Engineer: The target is the bacterial 3-hydroxyacyl-[acyl-carrier-protein] dehydratase FabZ: MANSLNSIEICEIMDLLPHRYPFLLVDRVTDYEVEKSISAYKNITINEPCFTGHFPGQPIFPGVLILEALAQAAGVLGFKSMGASDKLYLFAGVDKARFKRPVVPGDRLQLDVEIIKERRGIWKFSGIASVDGDEVCVAEFMCAMRDM

The starting antibody Fv is: VH: QVQLVESGGGVVRPGRSLRLSCAASGFTFSDYKMNWVRQAPGKGLEWVAYIGYESNNKYYRDSVKGRFTISRDDSKNTLYLQMNSLRTEDTAVYYCARETPIPVNPTWETQVMGVWGLGTTVTVSS VL: DIVMTQSPLSLSVTPGEPASISCRSSQSLQSPLGLLYLDWYLQKPGHSPQLLIYLASKRFSGVPDRFSGSGSGTEYTLKISRVEAEDVGVYYCMQNLQNVKTFGQGTKLEIK

Predicted complex (target, then binder):
């Protein structure tokens, strides 16, 4: 039986994305299909720097960082689909974001993203973040690649 | 009127080459993803190859990898399939098919093979 | 590659009666966001294939409402509520989840 999963480990993710600590929010890609979809995750630990301020005494992973994690997973898919090497992958818009429950230290944040519209260099995505099979965030968002 | 017309089929011996063409009209060819699908005599449909916008991505069924090359010339509105090292099992009618974006809802589209040519026949025999 | 298996491979139907065609995939055709990437095609005698159903259950433009699709996971069904003479041909399921697309073997529908 042949392995068919297209996984990407952290070192290759760092070659694809320009983000670094503390703003790199994808630990591993578990599978992807070029021009279609990607599944990835981030482990949420007590060591996240955001927890010093969000919130003192009650660590809750910020909703906007869940959206950023989804956008970074979409960025990996975009770079795999277009072969960009010197481009920035920028948020262009977010639609219909909903945050359904808090994400806390100890959670594994599953990131699932699918392309729902595409034109040359402009991509629209639908994304779902989940913990233990429960949706914690859903959104539609648009990203564009731009030369430096 | 949207139309796809294949040409370049014929009878050839094993090991030879053919190039199929698919002439597109009635739409902006460069905006669409394209496929080749074949059908051996008396057999079912078999997907062969795919090409994306600006030739950005190409995919092939395993049995044709290394022998067939899909390409496109957007200035001529033409899709190509270069078929090298032909085998008897490559004998088929070859269709070109255009992927068509279809709205699923106001914000979501999916891609389907909604437009097909009439096919061109390739026969590989001794 | 995802293997698509159809049954029956041949079907003979009295006009006006229903028909049902099954398609099974070697793995789930559900995308990460829950869409079911299974399409159905009809090839009428002497013609090119034509799309009937996409995303398991959605009818393509111009397809009569007597055609319906259903399914989930690895099991899918095409139904024709009342078969008409123009429905004769070979029906194919196809997975569109992966970039490497695969068809079922086909189901030939004939009129008794």
């Amino acid at each position: 039986m042949a392995n068919s999963l297209n996984s990407i480990e952290i070192c290759e993710i760092m070659d694809l994305l320009p983000h670094r600590y503390p703003f790199l929010l994808v630990d591993r890609v578990t599978d992807y299909e070029v021009e279609k979809s990607i599944s990835a995750y981030k482990n949420i630990t007590i060591n996240e720097p955001c927890f010093t301020g969000h919130f003192p005494g009650q660590p809750i992973f910020p909703g906007v960082l869940i959206l950023e994690a989804l956008a970074q997973a979409a960025g990996v898919l975009g770079f795999k689909s277009m072969g960009a090497s010197d481009k920035l992958y920028l948020f262009a818009g977010v639609d219909k974001a909903r945050f359904k429950r808090p994400v806390v230290p100890g959670d594994r944040l599953q990131l699932d993203v699918e392309i729902i519209k595409e034109r040359r260099g402009i991509w629209k995505f639908s994304g779902i973040a989940s913990v233990d099979g429960d949706e914690v965030c859903v959104a539609e968002f648009m990203c564009a690649m731009r030369d430096m | 009127q949207v139309q796809l017309v294949e040409s370049g089929g014929g009878v050839v011996r094993p090991g030879r080459s053919l190039r199929l063409s698919c002439a597109a009209s009635g739409f902006t060819f460069s905006d669409y993803k394209m496929n080749w699908v074949r059908q051996a005599p008396g057999k079912g449909l078999e997907w062969v190859a795919y090409i994306g916008y600006e030739s950005n991505n190409k995919y092939y069924r395993d049995s044709v990898k290394g022998r067939f090359t899909i390409s496109r010339d957007d200035s001529k509105n033409t899709l190509y399939l270069q078929m090298n090292s032909l085998r008897t099992e490559d004998t088929a009618v070859y269709y070109c098919a255009r992927e068509t974006p279809i709205p699923v809802n106001p914000t979501w589209e999916t891609q389907v093979m909604g437009v097909w040519g009439l096919g061109t026949t390739v026969t590989v025999s001794s | 590659d995802i293997v698509m298996t159809q049954s029956p491979l041949s079907l003979s139907v009295t006009p006006g009666e229903p028909a049902s065609i099954s398609c099974r995939s070697s793995q789930s055709l559900q995308s990460p966001l829950g869409l079911l990437y299974l399409d159905w095609y009809l090839q009428k005698p002497g013609h090119s294939p034509q799309l009937l159903i996409y995303l398991a259950s959605k009818r393509f433009s111009g397809v009569p409402d007597r055609f319906s699709g259903s399914g989930s996971g690895t099991e899918y069904t095409l139904k024709i509520s009342r078969v008409e003479a123009e429905d004769v041909g070979v029906y194919y399921c196809m997975q569109n989840l992966q970039n490497v697309k695969t068809f079922g073997q086909g189901t030939k529908l004939e009129i008794k």

Analyst: All structures and outcomes here come from comparing computed predictions, not from measurements.

Engineer: Numbering sequentially along each chain, what happens with heavy-chain Trp108 to Tyr plus light-chain Asn99 to Tyr?

Analyst: Predicted affinity falls sharply, so the starting design remains the parent. There, Trp108 rests against target Glu114, Ile116 and Ser126, while Asn99 hydrogen-bonds to target Glu33 and the Val34 backbone. The variant has no reliable modelled placement, so its contacts are unknown, and neither swap can be blamed alone.

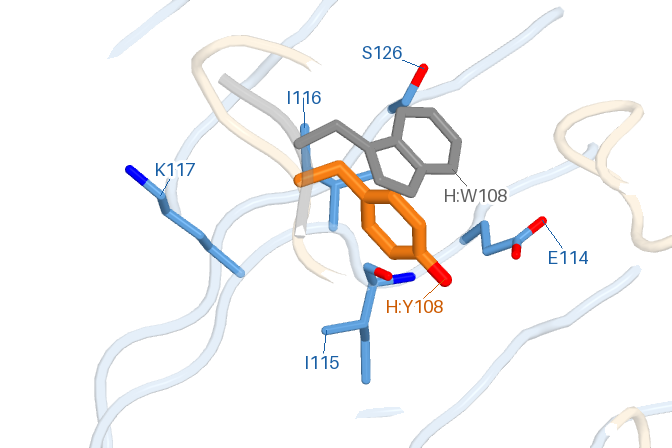
Heavy-chain Trp108 to Tyr is overlaid on the parent's pose near target Glu114, Ile116 and Ser126, with the old side chain gray, the new one orange and target residues blue. Each close-up shows one of several predicted models, with close polar atoms joined by dashes; the text counts only contacts that most of the models share.

Engineer: What about heavy-chain Gly52 to Asn?

Analyst: Predicted affinity rises, and this design becomes the parent. The glycine, in CDR-H2, makes no lasting contact, whereas asparagine lies against target Glu35 and hydrogen-bonds to it. Heavy-chain Asn56 also gains a bond to the target Met82 backbone. These additions apparently outweigh a lost salt bridge between heavy-chain Glu54 and target Arg120.

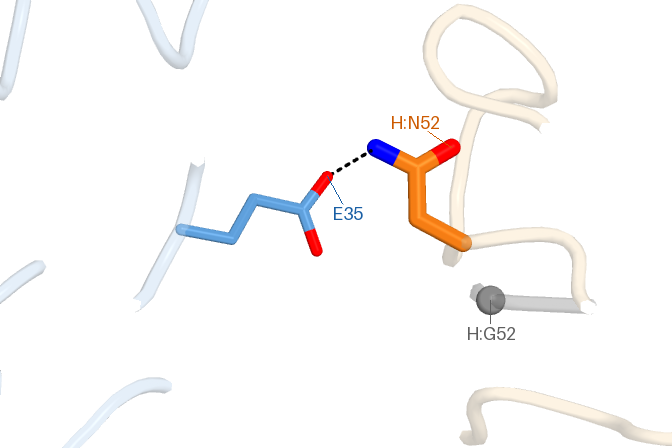
Heavy-chain Gly52 to Asn is shown beside target Glu35.

Engineer: And light-chain Lys101 to Arg?

Analyst: Predicted affinity holds about level, and the parent stays. This CDR-L3 lysine has no stable partner on the target. Arginine comes near the similarly positive target Lys36, with no evident benefit or penalty.

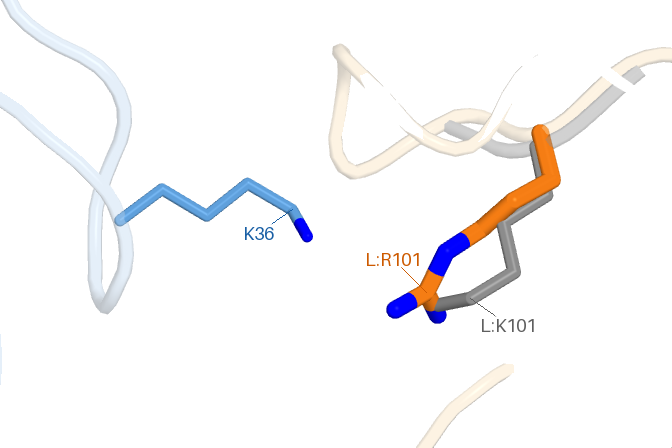
Light-chain Lys101 to Arg is shown with target Lys36.

Engineer: How does light-chain Gln98 to Arg fare?

Analyst: It is expected to enhance affinity and is carried forward. Glutamine at this CDR-L3 position simply leans on target Glu33. Arginine keeps that contact and forms salt bridges with target Asp31 and Glu33. Matching this acidic patch probably explains the gain, even though heavy-chain Lys33 loses its bridge to target Glu35.

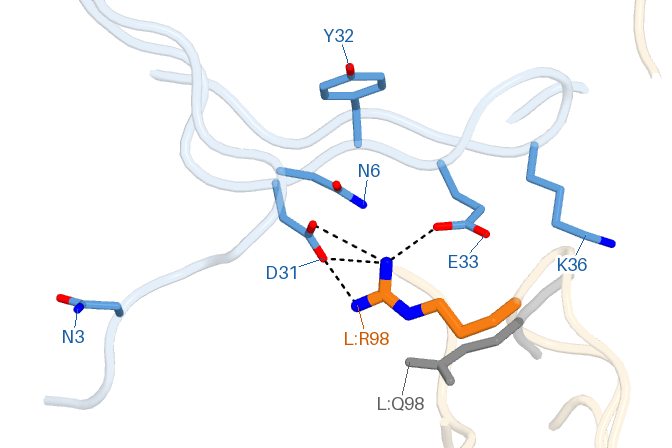
Light-chain Gln98 to Arg appears near target Asp31, Glu33 and Lys36.

Engineer: What comes of heavy-chain Asn57 to Tyr with light-chain Pro32 to Ile?

Analyst: Together they are expected to reduce affinity, so neither is kept. Tyr57 lies along target Val34, Glu35 and Ser81 and bonds to Ser81, but lacks asparagine's hydrogen bond to Glu35. Heavy-chain Asn52 loses its hold on that glutamate too. Ile32 retains proline's contacts with target Ser37 and Asp112 and adds Val113. The bulky ring may unsettle the CDR-H2 network, though the swaps' effects cannot be separated.

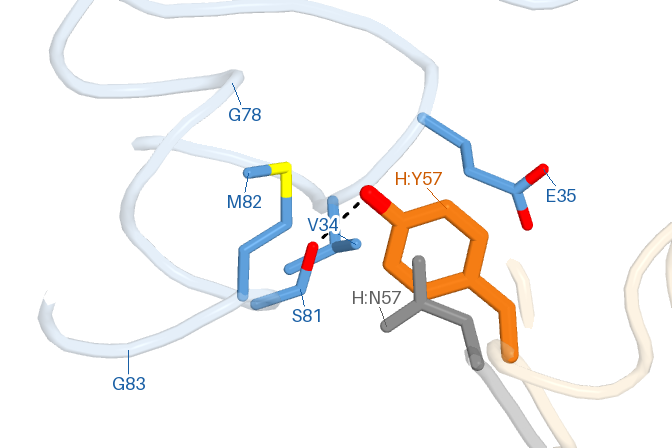
Heavy-chain Asn57 to Tyr is drawn with target Val34, Glu35 and Ser81.

Engineer: And heavy-chain Asn57 to Asp with heavy-chain Glu109 to Met?

Analyst: Predicted affinity falls steeply, and the parent stands. In the parent, Asn57 bonds to target Glu35 and Ser81, while Glu109 in CDR-H3 pairs backbones with target Ile116 and forms a salt bridge with Arg119. The variant cannot be positioned with confidence, so any explanation is tentative: aspartate could repel Glu35, and methionine has no charge to offer Arg119.

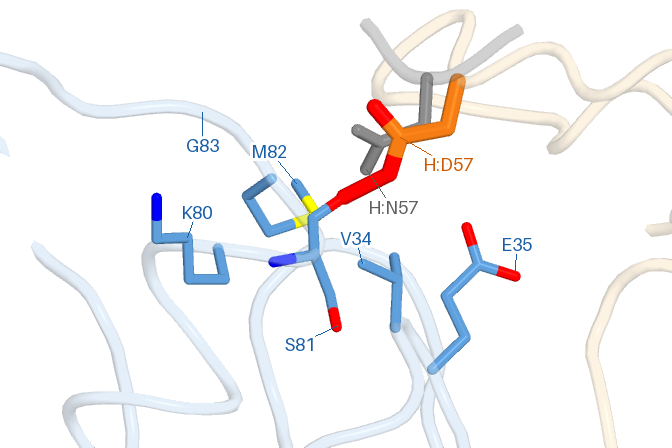
Heavy-chain Asn57 to Asp is shown near target Glu35, Ser81 and Met82.

Engineer: What does heavy-chain Pro101 to Ile do?

Analyst: It leaves predicted affinity essentially unchanged and is not adopted. This CDR-H3 proline has no consistent target contact, and isoleucine only grazes target Arg119, presumably too lightly to matter.

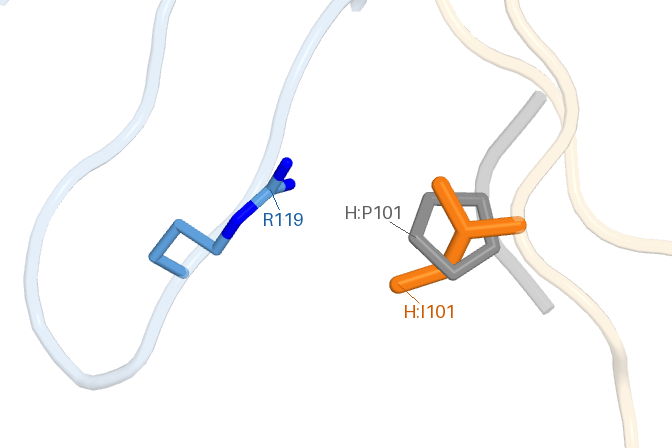
Heavy-chain Pro101 to Ile appears with target Arg119.

Engineer: How about Asn52 to Val and Tyr53 to Asn, both heavy-chain swaps?

Analyst: The pair is expected to reduce affinity greatly, so the parent is retained. Valine still touches target Glu35, but its side chain cannot hydrogen-bond. Asn53 loses the tyrosine's packing against target Glu118 and Arg120. Heavy-chain Tyr50 also lets go of Glu35, and a new bond to it from heavy-chain Ser55 seemingly cannot compensate. Either swap could drive the loss.

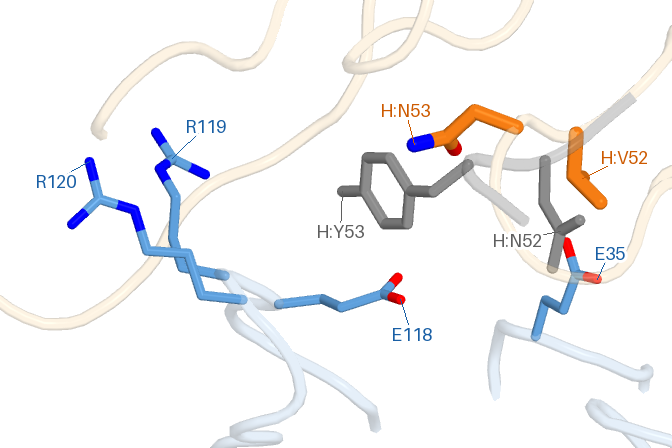
Heavy-chain Asn52 to Val and Tyr53 to Asn are shown with target Glu35, Glu118 and Arg120.

Engineer: What happens with light-chain Pro32 to Asp?

Analyst: There is a large fall in predicted affinity, and proline stays. In CDR-L1, it sits against target Ser37 and Asp112. Aspartate gains a hydrogen bond to target Ser39 but places a negative charge beside Asp112, and neighbouring light-chain Leu33 loses contact with that residue. Charge repulsion is the likely cause.

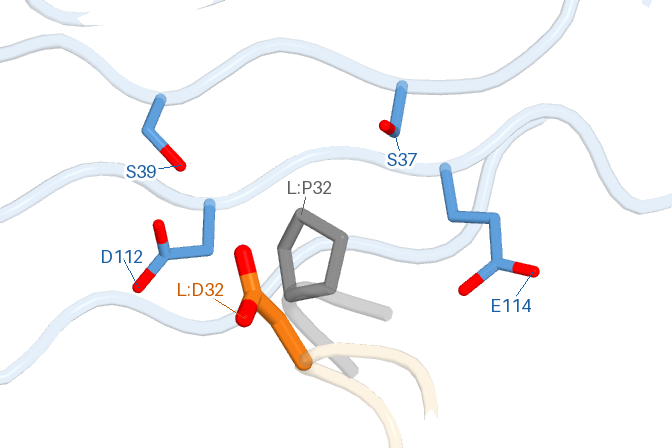
Light-chain Pro32 to Asp is drawn among target Ser37, Ser39, Asp112 and Glu114.

Engineer: And heavy-chain Asn57 to Glu?

Analyst: Predicted affinity falls, so the swap is dropped. Glutamate touches target Val34 and Glu35 but loses asparagine's bonds to Glu35 and the Ser81 backbone. Heavy-chain Asn56 and Tyr59 also lose contacts. A compact, neutral hydrogen-bond donor seems to suit position 57, which fits the tyrosine and aspartate designs too.

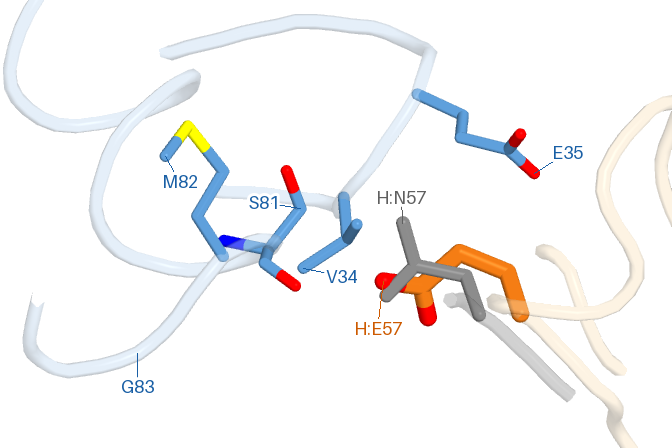
Heavy-chain Asn57 to Glu appears beside target Val34, Glu35 and Ser81.

Engineer: What about heavy-chain Asn56 to Tyr plus heavy-chain Tyr59 to Val?

Analyst: Expected affinity hardly moves, and the parent stays. Position 56 trades a bond to the target Met82 backbone for packing against that residue, while Val59 gives up the tyrosine's contact with target Val34. Heavy-chain Lys33 regains its salt bridge to target Glu35. These changes may cancel, or each may matter little.

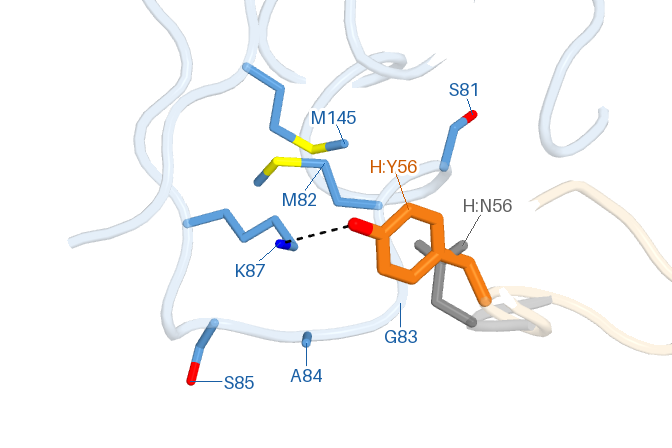
Heavy-chain Asn56 to Tyr is shown near target Ser81, Met82 and Gly83.

Engineer: How does heavy-chain Trp108 to Arg fare with light-chain Tyr37 to Arg?

Analyst: Predicted affinity rises, making this design the parent. Arg108 loses tryptophan's contact with target Ser126 but still lies against Ile116 and adds a salt bridge to Glu114. Arg37, in CDR-L1, replaces tyrosine's hydrogen bond to that same glutamate with a salt bridge, although it sits near the positive target Lys36. Charge pairing at Glu114 plausibly helps, but the credit belongs to the swaps jointly.

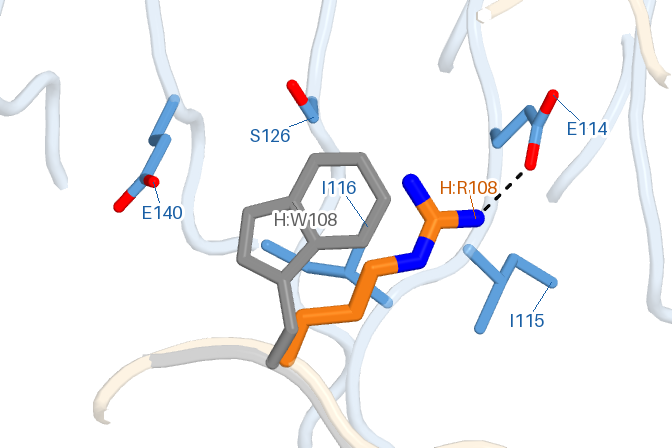
Heavy-chain Trp108 to Arg is drawn with target Glu114, Ile116 and Ser126.

Engineer: And Ser31 to Lys with Asn99 to Lys, both light-chain swaps?

Analyst: They are expected to reduce affinity substantially and are set aside. Lys31 forms a salt bridge with target Asp31 but loses serine's bond to target Glu114. Lys99 bridges to target Glu35 but loses asparagine's side-chain bonds to target Glu33 and the Val34 backbone. Even on an acidic surface, new salt bridges may not repay the loss of short, well-placed polar groups.

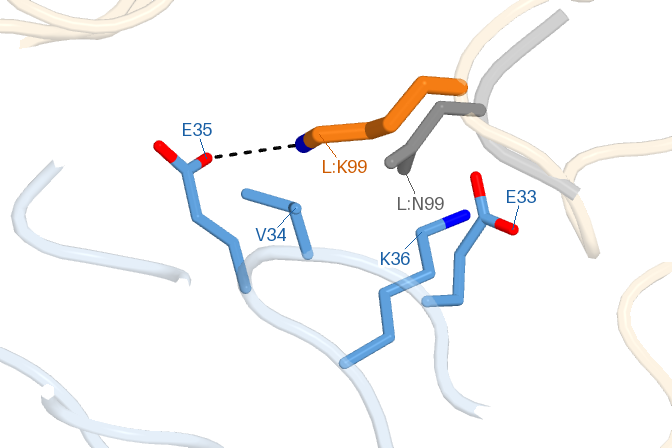
Light-chain Asn99 to Lys appears alongside target Glu33, Val34, Glu35 and Lys36.

Engineer: What does light-chain Leu97 to Ile do?

Analyst: Predicted affinity is about the same, so leucine remains. Either side chain at this CDR-L3 position merely brushes target Glu33 and Lys36.

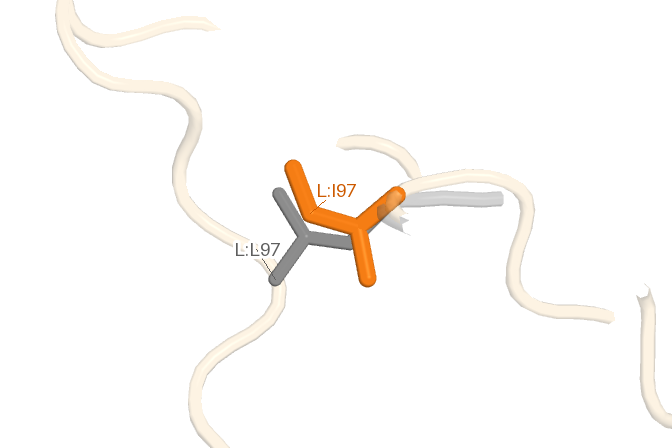
Light-chain Leu97 to Ile is shown with no target residue close enough to draw.

Engineer: Which design ranks highest overall?

Analyst: The one combining heavy-chain Gly52 to Asn and Trp108 to Arg with light-chain Tyr37 to Arg and Gln98 to Arg. Its predicted affinity is far above that of the start, and its interface is modelled with confidence.

Its sequence is: VH: QVQLVESGGGVVRPGRSLRLSCAASGFTFSDYKMNWVRQAPGKGLEWVAYINYESNNKYYRDSVKGRFTISRDDSKNTLYLQMNSLRTEDTAVYYCARETPIPVNPTRETQVMGVWGLGTTVTVSS VL: DIVMTQSPLSLSVTPGEPASISCRSSQSLQSPLGLLRLDWYLQKPGHSPQLLIYLASKRFSGVPDRFSGSGSGTEYTLKISRVEAEDVGVYYCMQNLRNVKTFGQGTKLEIK

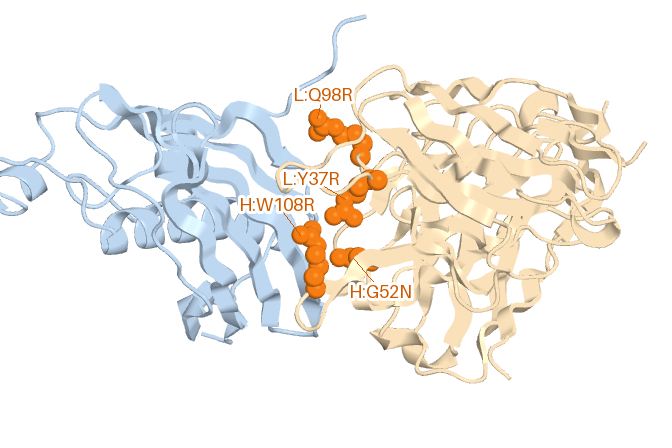
The whole complex shows the target in pale blue and the binder in pale orange, with side chains that differ from the start as orange spheres.

Engineer: What does this target want from a binder?

Analyst: The predictions favor well-placed positive charges: light-chain Arg98 facing target Asp31 and Glu33, and heavy-chain Arg108 together with light-chain Arg37 at target Glu114. They also favor compact hydrogen-bond donors, heavy-chain Asn52 and Asn57, around target Glu35.

Paired swaps suggest, less certainly, keeping the small polar light-chain Ser31 and Asn99, the aromatic heavy-chain Tyr53 against target Glu118, and the acidic heavy-chain Glu109 at target Arg119. The predictions disfavor acidic side chains at heavy-chain position 57 or in place of light-chain Pro32 beside target Asp112, and they caution against giving up the hydrogen bonds around target Glu33 and Glu35 merely to add bulk or charge.